# Editing a minibinder against bacterial succinyl-CoA:3-ketoacid-CoA transferase

Target sequence: MAAQQLSAEQAIAEVKDGDTIMVGGFGLVGAPLSLINALVEQSTATDLTIISNNVGEPGRGLGLLLRQGRIRKSIASFFTSNPEAVEAASSGALEFELIPQGTLAEAIRAGGAGIRGFYTPVGAGTDLAAGREQREIDGVLCVLQPPITADVALIYATWGDQLGNLRYRRTAQNFNPAMASAATLTIAEVAELCEPGGIEPESVHTPHLYVNRIVPSTLRLADVPGAGT

Starting binder: MSKEKLKELSELSKEIQKQMDEGKNPEDFVNKFFDVAYELIELIKDEEDKAEAQSAVSSAQGSVEYGEMHIDTFQFILQHLEEVFA

The two are predicted to dock like this:
């Protein structure tokens, strides 16, 4: 069915306490800034589990959500670039799970594909594998990585149409396509909403089948307060 | 000036991949890669483009610090900076 067009506030109203939320972006490249801002400013949802490449920056995006104490757990490929996340983890205010970037991306893709898990040598035999099944396969120590799914995915695309088909500008693609397929509710912020037929079929990167809500972007990075405020 | 630095970044990305493929530690090339990337960032005139690039490069550097040494990280940064200066 066609994606429902909503404002960021209307879309974010569907996020509930305790939800697991995937948030697209590599740093701020391809991040759904209007949706993140709506989550920060126009929602009270708390006890959230956030799946993202990183836990934002101090005073911006996910960093503001963290500062509000609304993130219970982060699953990310790193978090030390945000000193507030380091302090929150140290104090016990934030539970975190560190997953190497390539493994995180593949776990999300596996979640979207219905794959129940995979073995990888990445992180095997290190603290990153603690508490996970490990076994030797063909002479190589591997760790079992379960798939990763979410209740909600907040993603960003450069172009979207009224059905919910998405096209990404190259580097803005990053985690967004995999996350689109791995959540029960996928909300896509788009920089430009095209007329019907405005995205050539061969240029569709994420088919509308995966997209439940489409939200026009209303924020630019320059309009977001700087880090460390 | 940016064309020359982008070429250097591309060559560093290739050397990093080569050393990883050979099972070697590419640390010296990785350090140089990020140095050149930050030099390129200083050449960006548009403040929004600059902030976005800084976020991407610092995120990539953080991933490397926690044991994520995947060539896609360096290729992402190169591709992004090429897009900024195109």
């Amino acid at each position: 069915m066609a994606a429902q067009q909503l404002s960021a506030e209307q879309a974010i109203a569907e996020v509930k306490d305790g939800d697991t939320i995937m948030v697209g972006g590599f740093g701020l490249v391809g991040a759904p800034l209007s949706l993140i801002n709506a989550l920060v400013e126009q929602s009270t949802a708390t006890d959230l589990t956030i799946i993202s490449n990183n836990v934002g920056e101090p005073g911006r995006g996910l960093g503001l959500l963290l500062r509000q104490g609304r993130i219970r757990k982060s699953i990310a490929s790193f978090f030390t670039s945000n000193p507030e996340a380091v302090e929150a983890a140290s104090s016990g205010a934030l539970e975190f799970e560190l997953i190497p970037q390539g493994t995180l991306a593949e776990a999300i893709r596996a979640g979207g594909a219905g794959i129940r898990g995979f073995y990888t040598p990445v992180g095997a035999g290190t603290d990153l594998a603690a508490g996970r099944e490990q076994r030797e396969i063909d002479g190589v120590l591997c760790v079992l990585q379960p798939p990763i799914t979410a209740d909600v995915a907040l993603i960003y695309a450069t172009w979207g149409d009224q059905l919910g088909n998405l096209r990404y500008r190259r580097t803005a693609q990053n985690f967004n396509p995999a996350m689109a397929s791995a959540a029960t509710l996928t909300i896509a912020e788009v920089a430009e909403l095209c007329e019907p037929g405005g995205i050539e079929p061969e240029s569709v990167h994420t088919p509308h089948l995966y997209v439940n809500r489409i939200v026009p972007s209303t924020l630019r990075l320059a309009d977001v307060p700087g880090a460390g405020t | 000036m940016s064309k020359e630095k982008l070429k250097e970044l591309s060559e560093l990305s290739k050397e990093i991949q080569k050393q990883m493929d050979e099972g070697k530690n590419p640390e010296d090339f990785v350090n140089k890669f990020f140095d050149v990337a930050y030099e390129l960032i200083e050449l960006i005139k548009d403040e929004e483009d600059k902030a976005e690039a800084q976020s991407a490069v610092s995120s990539a550097q953080g991933s490397v610090e926690y044991g994520e040494m995947h060539i896609d990280t360096f290729q992402f940064i190169l591709q992004h900076l090429e897009e900024v200066f195109a």

All structures and binding effects here are model predictions, and experiments might show something different.

## Mutant 1: F76->G

The binder's F76, on helix 4, packed against target F26, V29 and T171. Predicted engagement waned sharply with F76->G, and the model could not place the binder reliably. Glycine has no side chain, so it probably left this largely hydrophobic patch uncovered.

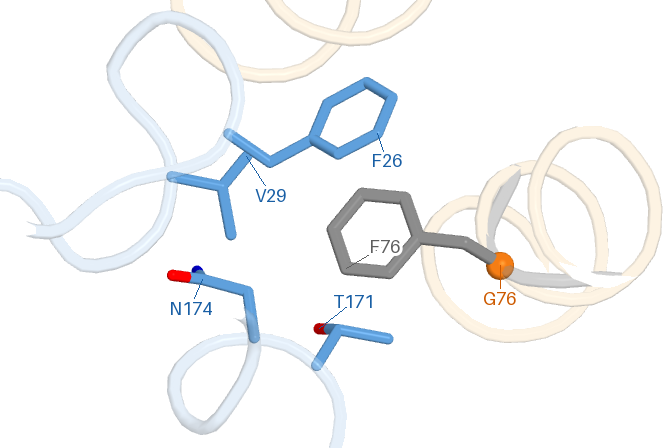
F76->G laid onto the earlier pose near target F26, V29 and T171, with the old side chain gray, the new residue orange and target residues blue. In every panel, a dashed line is a polar contact in that particular model; the text goes by what most predictions agree on, which may be fewer bonds.

## Mutant 2: E68->D/F76->W

Binder loop residue E68 hydrogen-bonded to the backbone of target Q101, while F76 covered its hydrophobic patch. Computed engagement was comparable to the starting design, which was kept. D68 only grazed the target, but W76 retained phenylalanine's partners, suggesting that another aromatic ring could serve there.

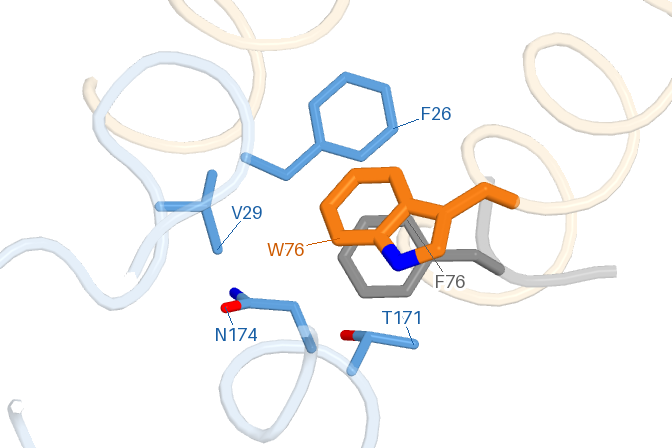
F76->W beside target F26, V29 and T171.

## Mutant 3: S55->W/E83->N

The binder's S55, on helix 3, hydrogen-bonded to target E57 and the L28 backbone. E83, on helix 4, packed against target R170 and hydrogen-bonded to T171. The pair was predicted to be strongly affinity-reducing, with no reliable pose. Tryptophan may have crowded a snug polar site, or asparagine may have fallen short of T171.

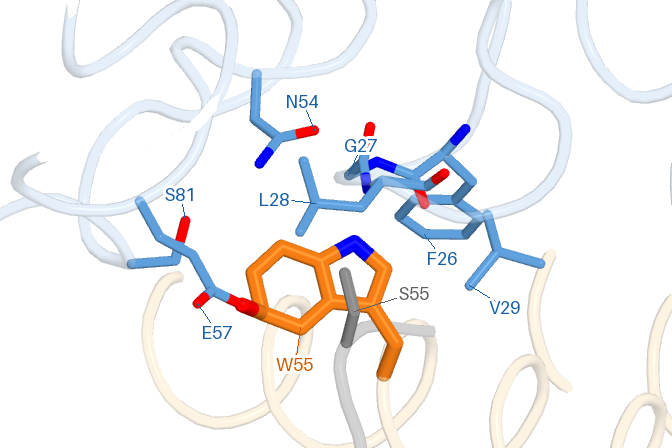
S55->W among target L28, V29 and E57.

## Mutant 4: E48->D/E52->Q/Y66->K/F76->R

On helix 3, E48 formed a salt bridge with target R220 and a hydrogen bond to the L221 backbone, E52 lay against L221, and Y66 against T80. F76 still covered target F26 and V29. Modelled affinity was far lower, and the binder's placement was uncertain. Putting arginine on a hydrophobic patch was a plausible cause, though any of the edits could have contributed.

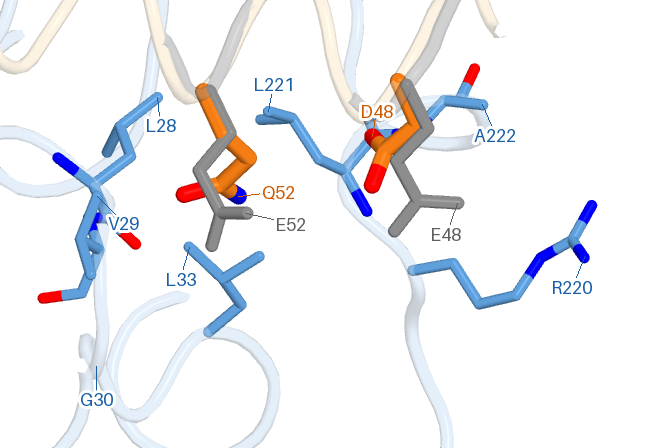
E48->D/E52->Q laid onto the earlier pose near target R220 and L221.

## Mutant 5: E68->D/T73->Q

E68 bonded to the target's Q101 backbone, and T73, on helix 4, only brushed target F26 and Q101. Per the model, the pair greatly enhanced recognition, making this the best design so far.

The binder shifted. D68 hydrogen-bonded to target T80, Q73 packed against target F26 and F78, and binder E47 and D49 formed salt bridges with target R220 and R169, although S55 lost target L28. Glutamine's longer reach may have favored the new pose, but neither edit was tested alone here.

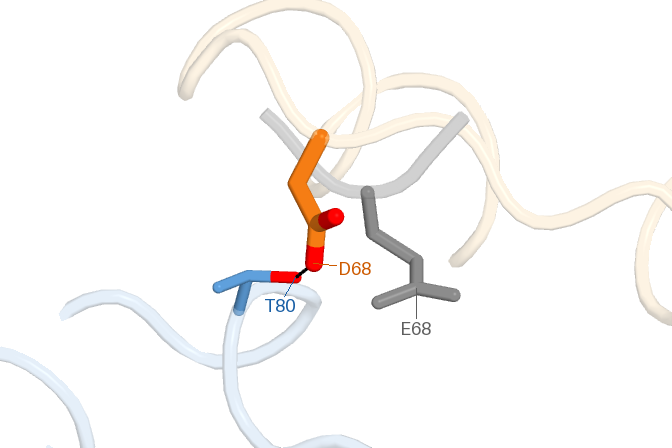
E68->D beside target T80, with the old binder laid onto the new pose.

## Mutant 6: E48->L/E83->Y

E48 hydrogen-bonded to the backbone of target L221 and A222, and E83 to that of T171. Predicted engagement fell steeply, leaving no dependable pose. Leucine's side chain cannot hydrogen-bond and tyrosine is much bulkier than glutamate, so both backbone attachments may have suffered.

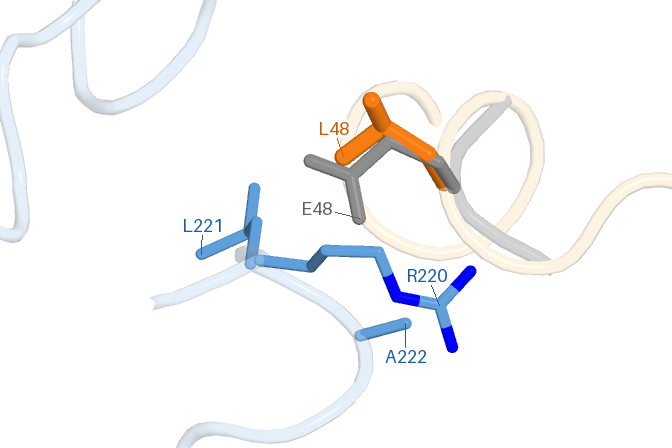
E48->L laid onto the earlier pose near target R220, L221 and A222.

## Mutant 7: S59->M

S59, on helix 3, hydrogen-bonded to target S81. The edit improved computed engagement and was carried forward. M59 packed against target F26, G27, N54 and S81, and binder S55 regained its bond to the L28 backbone. The flexible, nonpolar side chain probably filled space that serine had left empty, outweighing the lost hydrogen bond.

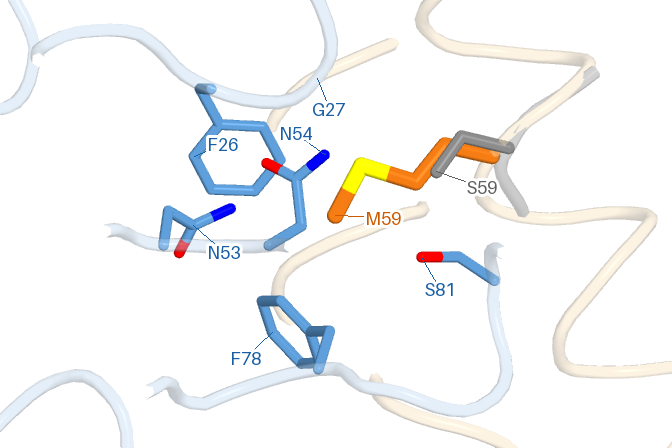
S59->M among target F26, G27, N54 and S81.

## Mutant 8: E48->A/Y66->K/Q73->N/E83->M

E48 held target R220, L221 and A222, Y66 lay on T80 and V86, Q73 on F78, and E83 bonded to R170 and T171. The model classed this mutant as affinity-reducing.

A48 made no lasting contact and K66 moved to target P83, while N73 stayed on F78. M83 kept R170 but lost the bond to T171. The loss probably reflected several weakened contacts together.

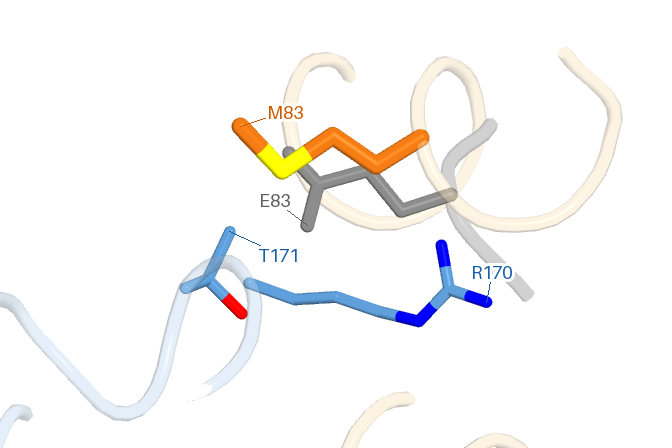
E83->M beside target R170 and T171.

## Mutant 9: E83->R

E83 lay against target R170 and hydrogen-bonded to the T171 backbone. Predicted affinity was far lower than for the best design so far. R83 still touched R170, but lost the T171 bond and brought a positive charge close to target R169. Binder Q79 also left T171. Repulsion and lost hydrogen bonding likely both mattered on this arginine-rich loop.

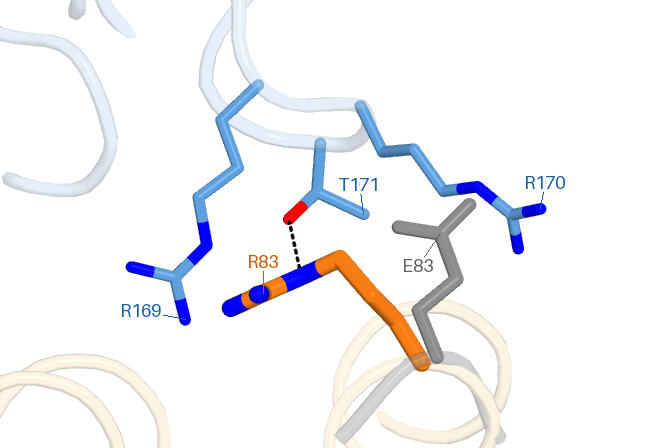
E83->R near target R169, R170 and T171.

## Mutant 10: E47->P/E48->Q

E47, on helix 3, only skimmed target R220 and A222, whereas E48 paired with R220 and bonded to the L221 and A222 backbone. Per the model, recognition probably remained intact, and the edits were not kept. P47 hardly met the target. Q48 gave up the salt bridge but preserved the backbone bonds, suggesting that these mattered more than the charge.

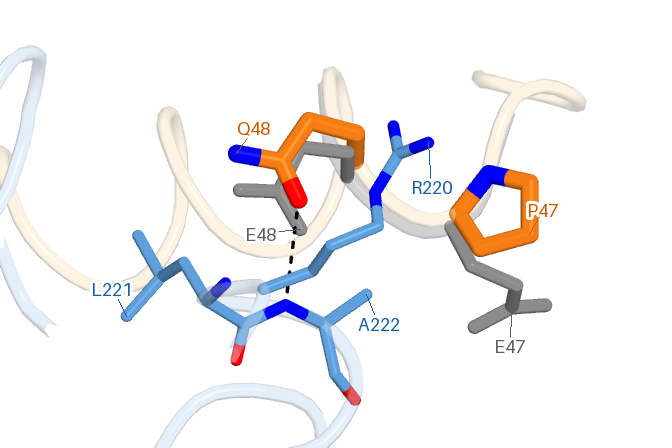
E47->P/E48->Q beside target R220, L221 and A222.

## Mutant 11: S58->N/D68->E/D72->E/A86->Q

S58, on helix 3, scarcely reached target E57, and D68 bonded to T80. D72, on helix 4, rested on target Q101, while the terminal A86 had no stable partner. Modelled engagement intensified, and this became the best design so far.

N58 hydrogen-bonded to target E57, E68 kept T80, E72 added packing against F78, and Q86 hydrogen-bonded to R170. Longer polar side chains apparently reached additional partners, though no single edit could be credited.

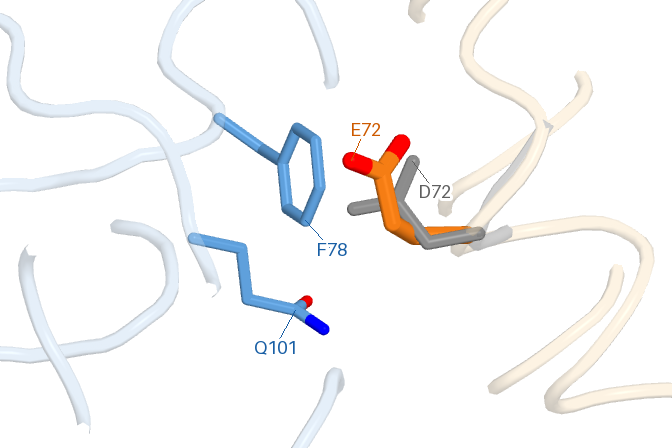
D72->E beside target F78 and Q101.

## Mutant 12: E48->K/Y66->H/E68->Q/E83->V

E48 bonded to the target's L221 and A222 backbone, Y66 packed on T80 and V86, E68 bonded to T80, and E83 to T171. Computed engagement was greatly reduced, with no trustworthy pose. Lysine near target R220 and valine's inability to accept side-chain hydrogen bonds were both plausible, unseparated causes.

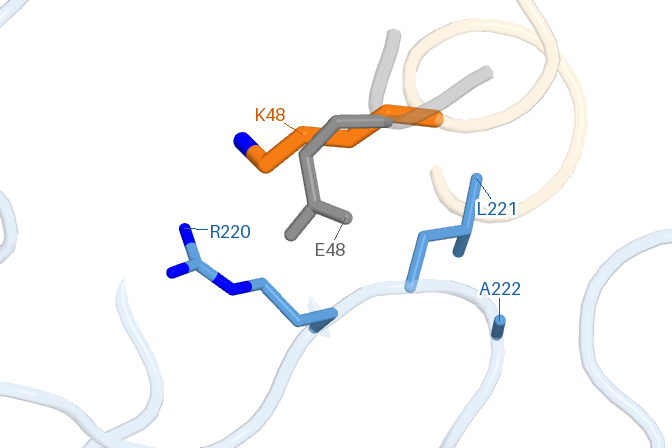
E48->K near target R220, L221 and A222.

## Mutant 13: D49->K

D49, on helix 3, formed a salt bridge with target R169. The edit was predicted to be affinity-neutral and was not adopted. K49 made little contact, while binder E52 took over the pairing with R169, which may have compensated for the charge reversal.

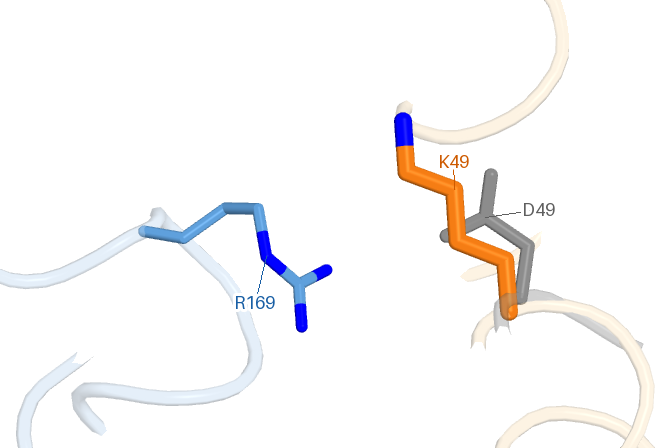
D49->K beside target R169.

## Mutant 14: D49->E/Q86->S

D49 paired with target R169, and Q86 hydrogen-bonded to R170. Expected affinity was similar, so the best design so far stood. E49 lost the salt bridge, again suggesting that it was dispensable. S86 kept the bond to R170, which apparently did not require a long side chain.

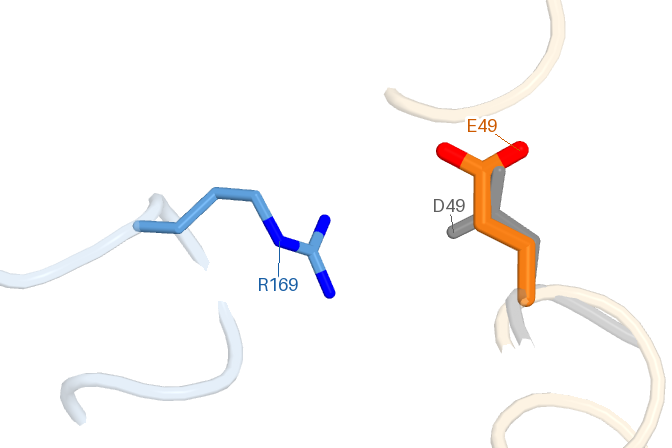
D49->E beside target R169.

## Mutant 15: E68->D

E68 packed against target T80 and hydrogen-bonded to it. Per the model, the shorter acid left recognition about the same, and glutamate stayed. D68 made the same contacts, though binder E72 slipped off target F78. Either acid seemed adequate, hinting that position 68 contributed little to the gain in mutant 11.

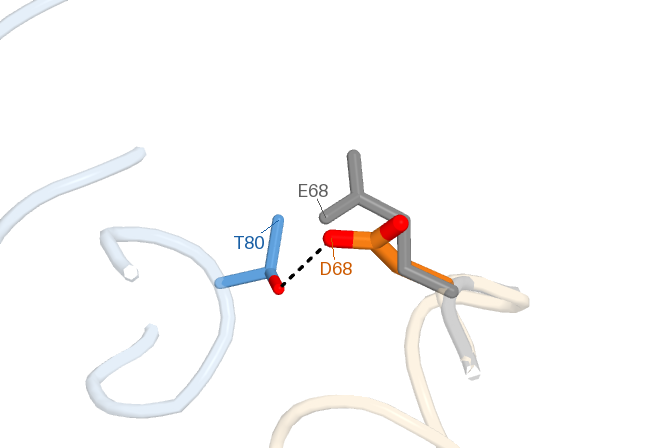
E68->D beside target T80.

## Mutant 16: E48->R/E52->S/Y66->H/E83->R

E48 held the target's L221 and A222 backbone, E52 packed on V29 and L221, Y66 on T80 and V86, and E83 on R170 and T171. Predicted engagement dropped heavily, and the model found no convincing placement. E83->R had been damaging alone, so it may have been sufficient here, with R48 possibly adding repulsion from target R220.

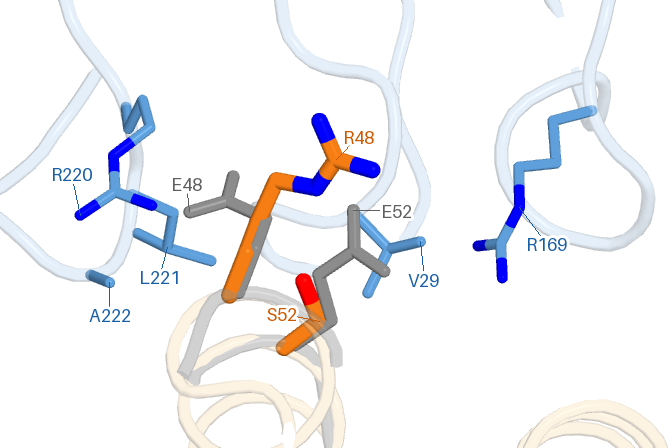
E48->R/E52->S laid onto the earlier pose near target V29, R220 and L221.

## What the target wants

The best design overall was mutant 11, which differed from the start by S58->N/S59->M/D72->E/T73->Q/A86->Q. It had a confidently modelled interface and far better predicted binding than the starting binder.

Final binder: MSKEKLKELSELSKEIQKQMDEGKNPEDFVNKFFDVAYELIELIKDEEDKAEAQSAVNMAQGSVEYGEMHIEQFQFILQHLEEVFQ

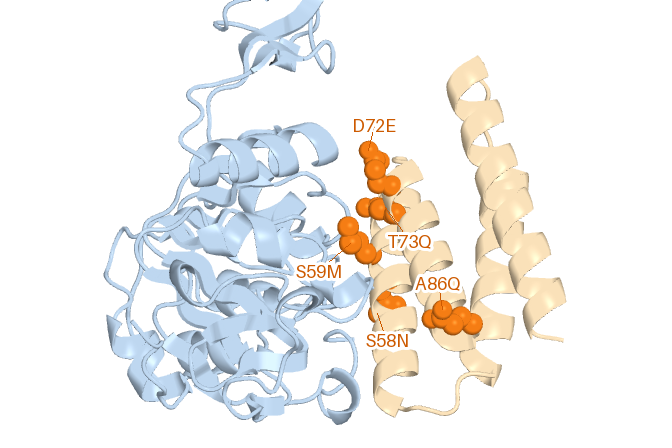
The final complex, with the target pale blue, the binder pale orange and side chains that differ from the start as orange spheres.

The predictions favored nonpolar packing around target F26, with an aromatic ring at binder position 76 and methionine at 59. They favored hydrogen-bond acceptors on either side: glutamate at 83 for target T171, and glutamate or glutamine at 48 for the L221 and A222 backbone. Either acid at 68 suited target T80, while the salt bridge from 49 appeared optional.

With evidence only from combined edits, they also favored Q73 and E72 against target F78, N58 against E57, a polar residue at 86 for R170, and keeping S55 and Y66.

The clearest things to avoid were glycine at 76 and arginine at 83. Bulk at 55, arginine at 76, and positive or nonpolar residues at 48 also appeared only in mutants predicted to bind worse, though always alongside other edits.